Contacts between a helical minibinder and an Arc-like protein

The target was an Arc-like DNA binding domain-containing protein from Pseudomonas, or possibly one domain of it.

Target sequence: MTTTLDTFVLRLPEDLHLKLKRAAQLNRRSLNSEIVARMARALTEMSTDKLDDGSKLALIRKVIVLENTIAQIKMSAGAD

Its site was mostly helical, with nonpolar side chains flanked by charged and polar ones. The binder was a miniprotein of 71 residues.

Starting sequence: SGSSSMSELIAIIRAYMELNRRQIRSLEEYLRRLKESGSSEKLIRLVEKAIEQIKEIQKILEKILREAEAQ

A model of the two together, with the target as the first chain:
């Protein structure tokens, strides 16, 4: 029953995946939220001459807006 | 060194992009079911909006990856 999907699933090293999962548990948030938080922190701490600041800010803002949209979907679907 | 820190960032961005691809697929399937069941227009529009928002995020992530890998 194994499919090609198993071959294309997350290509993270297993030790990184476990570290993220454990950190998410310690921080009491989803794996997605932990990945987003780590990405935002890393982008903020990097030298500005390596990456465009506008792109960093736009990304963080859009992720927050998306999280709000997802929350609205959950509330709308659960209100029924 | 910068190699270790940048490598971790690239891996995290790629992980997030992969999770986003899966989420798009899940939301597209959910959207199909909502339309078939005659769910509210508001819920349908919210799901369509989420899909579009994730696609915009993917475009920015692709740009950041190109910049990071060019270092």
């Amino acid at each position: 029953m194994t499919t090609t999907l198993d071959t294309f699933v997350l290509r993270l090293p297993e030790d990184l995946h476990l570290k993220l999962k454990r950190a998410a548990q310690l921080n009491r948030r989803s794996l997605n939220s932990e990945i987003v938080a780590r990405m935002a922190r890393a982008l903020t701490e990097m030298s500005t001459d390596k990456l465009d600041d506008g792109s960093k800010l736009a990304l963080i803002r859009k992720v927050i807006v998306l999280e709000n949209t997802i929350a609205q979907i959950k509330m709308s679907a659960g209100a029924d | 060194s910068g190699s270790s820190s940048m490598s971790e960032l690239i891996a995290i961005i790629r992980a997030y992009m992969e999770l986003n691809r899966r989420q798009i697929r899940s939301l597209e399937e959910y959207l199909r079911r909502l339309k078939e069941s005659g769910s509210s227009e508001k819920l349908i529009r919210l799901v369509e909006k989420a899909i579009e928002q994730i696609k915009e995020i993917q475009k920015i992530l692709e740009k950041i990856l190109r910049e990071a890998e060019a270092q």

Initially, the binder's first helix lay against target residues including I35, M39 and M46, while its second ran along the stretch from L51 to I73. All structures and outcomes here came from computational prediction, and nothing was measured in a laboratory. Each variant was made from the running best and compared with it.

1. The first variant changed L to F at position 9, L to Y at 46, V to L at 47 and K to T at 49. It ranked worse, and the starting design was kept. Binder F9 gained target M39 and A42 but left M46, while binder Y46 lost target Q72 and binder T49 lost T69. The pose shifted, suggesting that the bulkier side chains fitted poorly in the original arrangement.

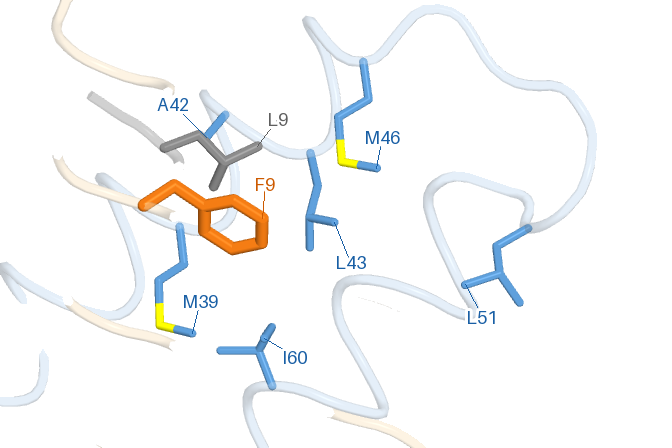
L to F at position 9 near target M39, A42, L43 and M46, with the old side chain gray, the new one orange and target residues blue. Throughout, dashed lines are the polar contacts of just the one model drawn; the description keeps to bonds found in a majority of the models.

2. With I to M at position 12, E to A at 18, E to P at 56 and I to L at 64, predicted affinity increased, giving a new running best. Binder I12 had packed only on target M39, whereas the longer, flexible methionine also reached L16, L20, I35 and R38. Binder L64 added target S55 to its contact with L51, and binder P56 packed on target K62 in place of a salt bridge. Broader packing probably helped, although no mutation was isolated.

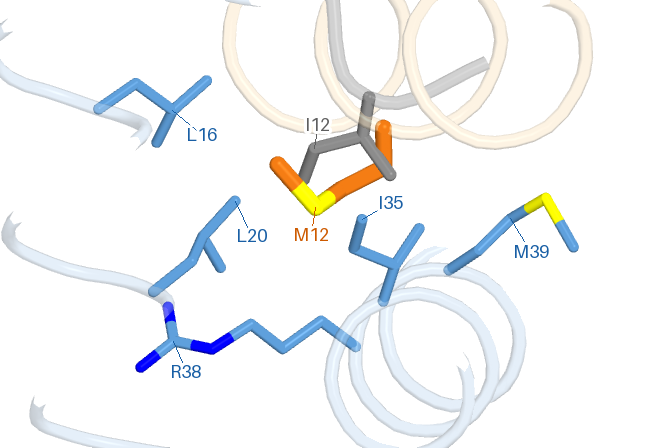
I to M at position 12, with target L16, L20, I35, R38 and M39.

3. Changing L to K at position 19, S to V at 40, L to E at 46 and L to K at 61 was predicted to impair binding severely. No reliable complex emerged. The binder's leucines had packed on target N32, on Q72 and I73, and on M39 and L59, respectively. A charge at 61, facing nonpolar partners, may have been especially costly.

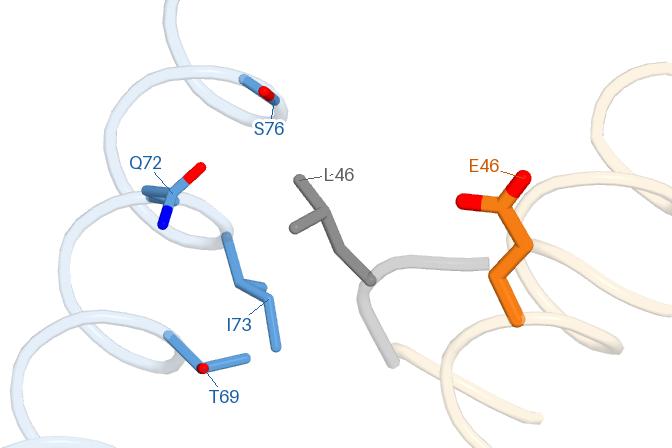
L to E at position 46, laid onto the earlier pose, with target T69, Q72, I73 and S76.

4. A variant carrying L to G at position 19, R to T at 22, L to P at 27 and Q to A at 53 ranked far worse. Its placement was uncertain. Alanine could not supply the hydrogen bond from binder Q53 to target T69, and glycine and proline may have destabilized the first helix.

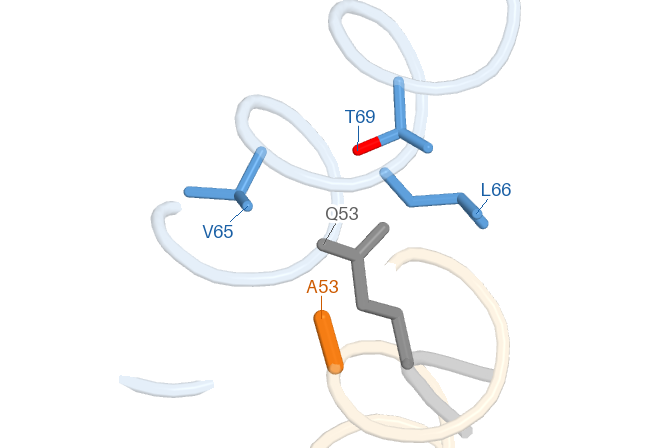
Q to A at position 53, laid onto the earlier pose, with target V65, L66 and T69.

5. Combining A to D at position 15, K to Y at 42 and Q to S at 53 made the design much less likely to bind, by the model. It could not be placed with confidence. Binder A15 had rested against target L12 and I35, an unfavorable setting for a carboxylate, and serine was probably too short to replace binder Q53 against target L66 and T69.

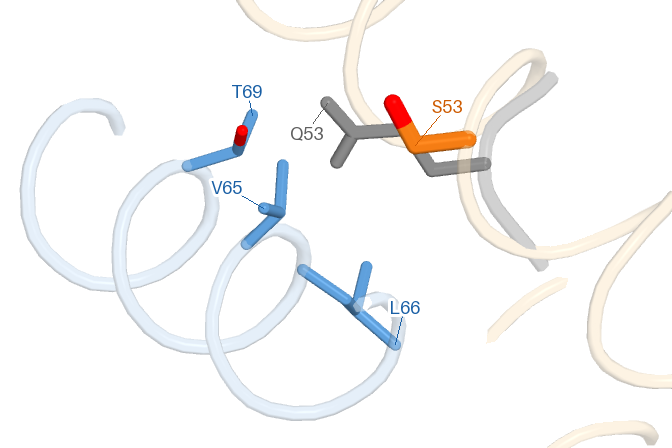
Q to S at position 53, laid onto the earlier pose, with target V65, L66 and T69.

6. After L to H at position 43, P to A at 56 and L to K at 64, predicted affinity decreased sharply. The model settled on no convincing pose. Binder L43 had packed on target I73, and binder L64 on target L51 and S55, so polar replacements plausibly weakened both ends of the second helix's contact surface.

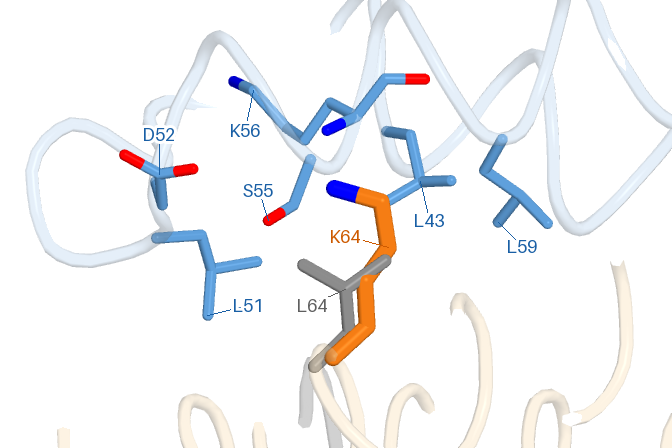
L to K at position 64, laid onto the earlier pose, with target L51, D52, S55 and L59.

7. The single mutation L to A at position 43 was predicted to diminish binding greatly. Shortening this binder side chain, which had packed on target I73, was enough to leave the complex without a dependable pose. Together with the histidine variant, this suggested a need for nonpolar bulk here, for the contact itself or for the binder's fold.

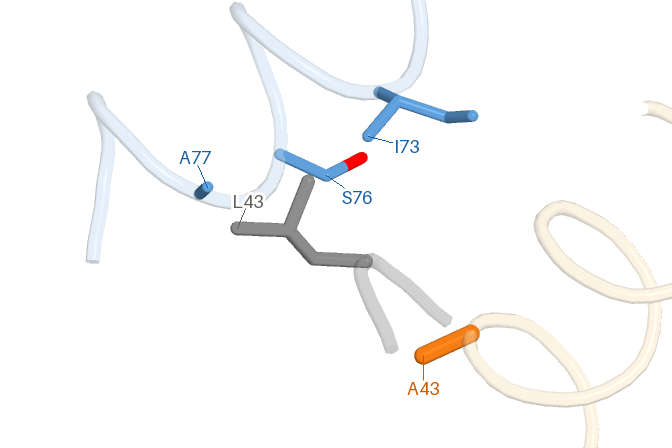
L to A at position 43, with target I73, S76 and A77.

8. The combination of L to V at position 9, Y to K at 30, A to G at 50 and I to L at 57 ranked far worse. No trustworthy interface was obtained. Valine had less reach than binder L9, which had met target A42, L43 and M46, and leucine altered the shape that binder I57 had presented to target K62, V63 and L66. Glycine may also have loosened the second helix.

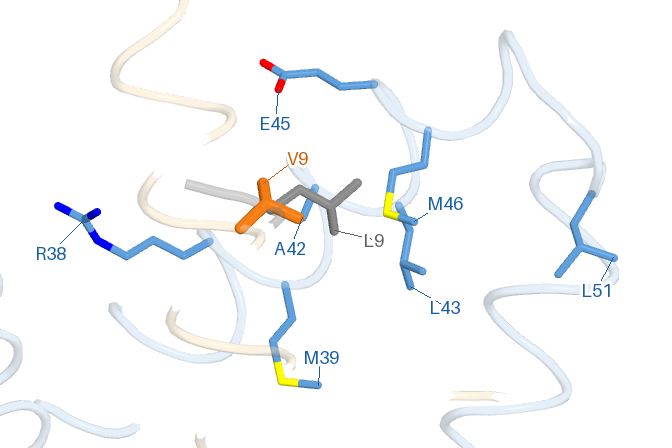
L to V at position 9, with target M39, A42, L43 and M46.

9. Mutating M to L at position 12, A to Q at 18 and E to Q at 67 was predicted to boost binding, and this variant became the running best. Binder L12 retained methionine's target partners except L16. Binder Q18 packed on target L10, where alanine had only grazed T7. Binder Q67 kept a hydrogen bond to the backbone of target D52 and added packing on that residue, perhaps because a neutral amide suited an acidic neighbor.

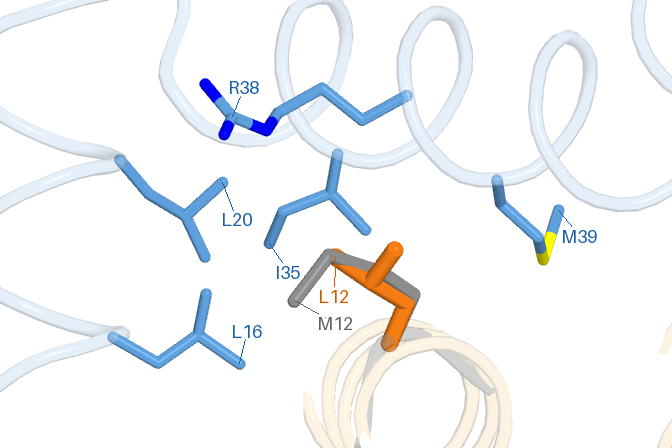
M to L at position 12, with target L16, L20, I35, R38 and M39.

10. With R to K at position 14, L to K at 46 and Q to E at 67, predicted affinity was essentially unchanged, and the running best stayed. Binder K46 still packed on target Q72 and I73 and added a hydrogen bond to S76, so this position apparently tolerated a long side chain with a positive tip. Binder E67 lost its packing on target D52, and gains and losses may have cancelled.

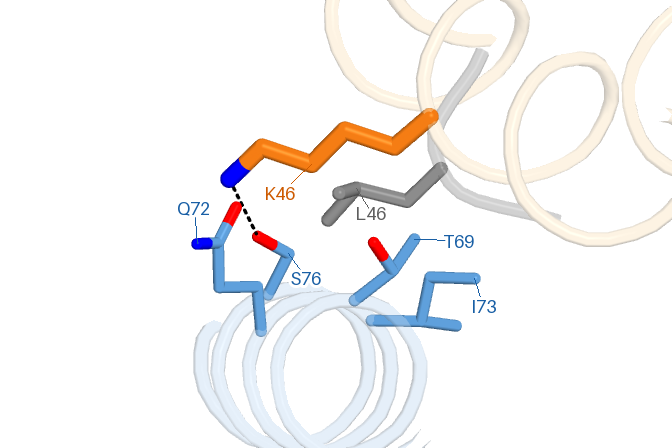
L to K at position 46, with target T69, Q72, I73 and S76.

11. Introducing S to G at position 39, I to T at 57 and I to V at 60 was predicted to impair binding strongly. Binder T57 kept target K62 but lost V63 and L66. Binder V60 kept only target L59, losing S55, A58 and K62. The smaller side chains seemed unable to fill the middle of this helical contact.

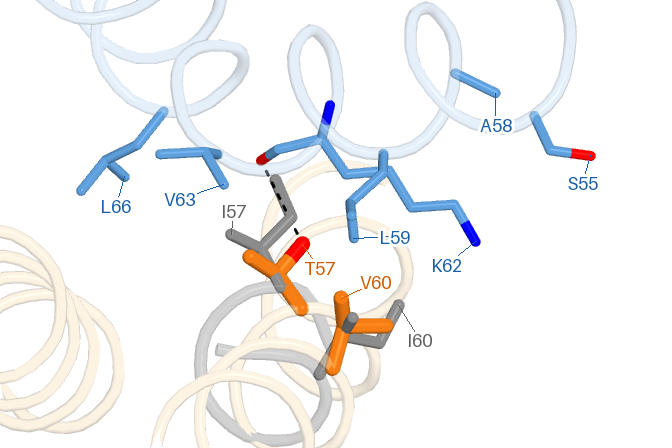
I to V at position 60 and I to T at 57, with target S55, A58, L59, K62, V63 and L66.

12. A variant with M to F at position 6, A to L at 50, Q to E at 53 and I to S at 57 was far less likely to bind, by the model. Binder L50 packed on target L66, I70 and I73, but binder E53 lost the hydrogen bond to target T69, and binder S57 merely brushed target L59. The added bulk evidently did not make up for the losses nearby.

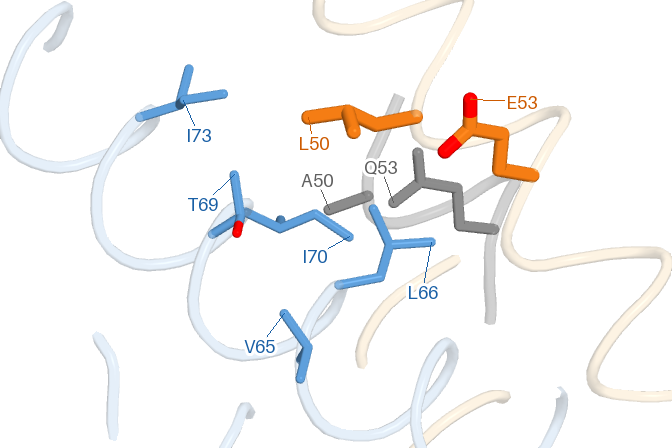
A to L at position 50 and Q to E at 53, with target V65, L66, T69, I70 and I73.

13. Predicted affinity decreased steeply on changing L to M at position 12, Y to F at 30, I to M at 60 and L to M at 61. Binder M12 regained target L16, and binder M61 kept leucine's partners, but binder M60 lost target S55 and A58. Since methionine at 12 had served in an earlier running best, the other mutations were likelier causes, though the contacts did not fully explain so large a drop.

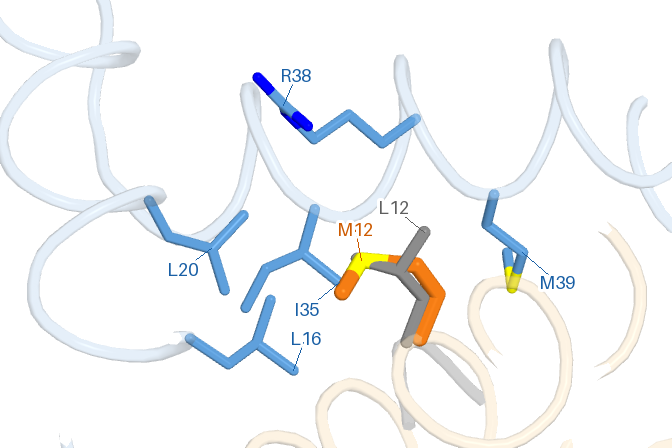
L to M at position 12, with target L16, L20, I35, R38 and M39.

14. The mutations M to Y at position 6, Y to F at 16, L to V at 64 and Q to N at 67 together ranked far worse. Binder F16 preserved tyrosine's packing and added target I35. However, binder V64 lost target S55 and L59, and binder N67 lost L51 and the backbone hydrogen bond to D52. Shortening these two side chains was a plausible cause, although loss of the tyrosine hydroxyl could not be excluded.

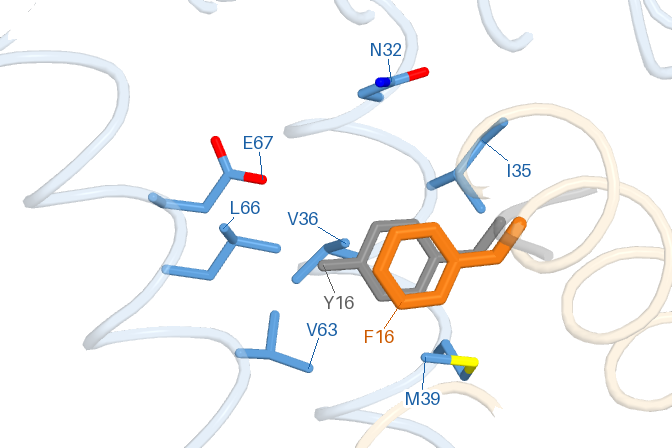
Y to F at position 16, with target I35, V36, M39 and V63.

15. On its own, Y to H at position 16 was predicted to diminish binding drastically. The binder could no longer be positioned reliably. Binder Y16 had packed on target V36, M39 and V63, and the smaller, more polar imidazole was presumably a poor match for these hydrophobic partners.

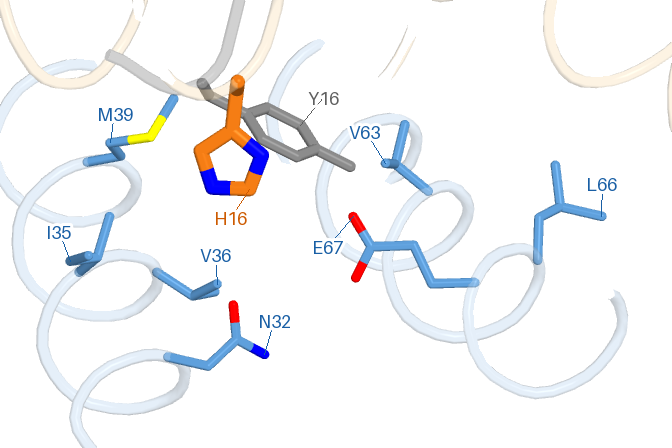
Y to H at position 16, with target I35, V36, M39 and V63.

16. A variant combining A to L at position 15, Q to M at 18, L to M at 19 and R to Q at 21 ranked about the same and was not adopted. Binder M19 added target L31 to its contacts with N32 and I35, while binder L15 lost target L12 and binder M18 lost target L10. Nonpolar substitutions here appeared to trade one contact for another.

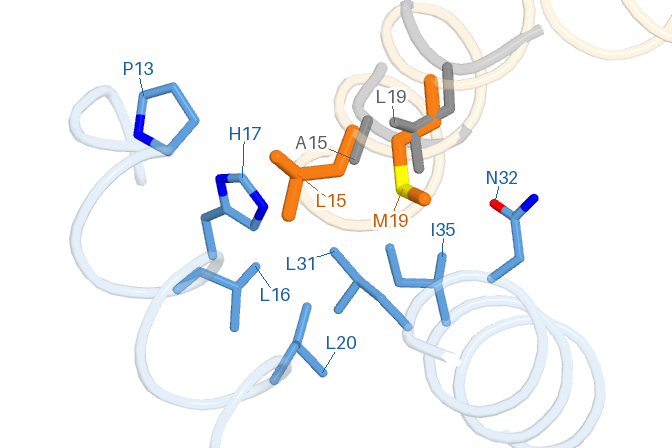
L to M at position 19 and A to L at 15, with target L31, N32 and I35.

17. The lone mutation R to H at position 22 was predicted to improve binding and was carried forward. Binder R22 had made no persistent contact, whereas histidine packed on target F8. Its compact ring probably offered the phenylalanine a better surface than the flexible arginine had.

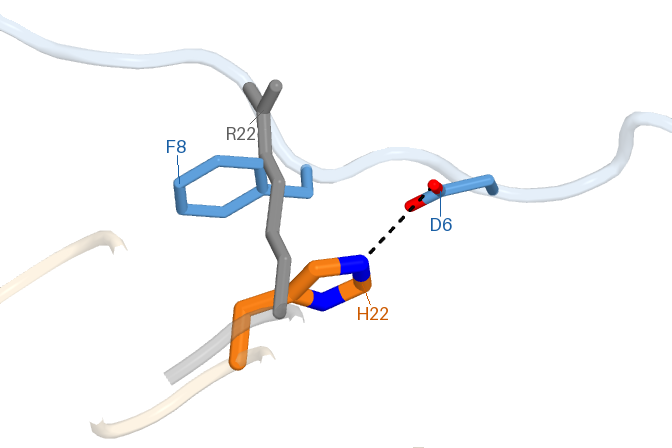
R to H at position 22, with target D6 and F8.

Variant 17 was the best overall and ranked far better than the start, with a confidently predicted interface. It carried the binder substitutions L12, Q18, H22, P56, L64 and Q67.

Final sequence: SGSSSMSELIALIRAYMQLNRHQIRSLEEYLRRLKESGSSEKLIRLVEKAIEQIKPIQKILEKLLRQAEAQ

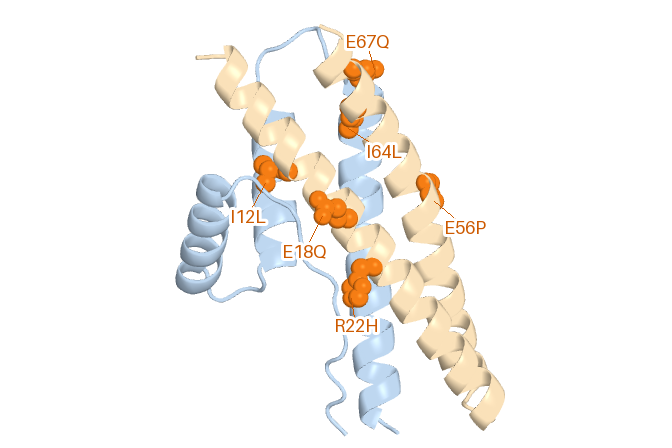
The final complex, with the target pale blue, the binder pale orange and side chains that differ from the start as orange spheres.

Against this target, the predictions favored nonpolar packing along both binder helices. The clearest evidence came from single mutations, which supported a large aromatic at binder position 16 against target V36, M39 and V63, leucine at 43 against target I73, and histidine at 22 against target F8.

Combined mutations gave less certain support to leucine or methionine at binder position 12 near target I35 and M39, isoleucine at 57 and 60 along target L59 to L66, and leucine at 9, 61 and 64. Glutamine suited binder positions 18, 53 and 67, where it could both pack and hydrogen bond, to the target's R11 backbone, T69 and D52 backbone, respectively. The predictions generally disfavored shortening these side chains, placing charges against nonpolar patches, and putting glycine within the helices.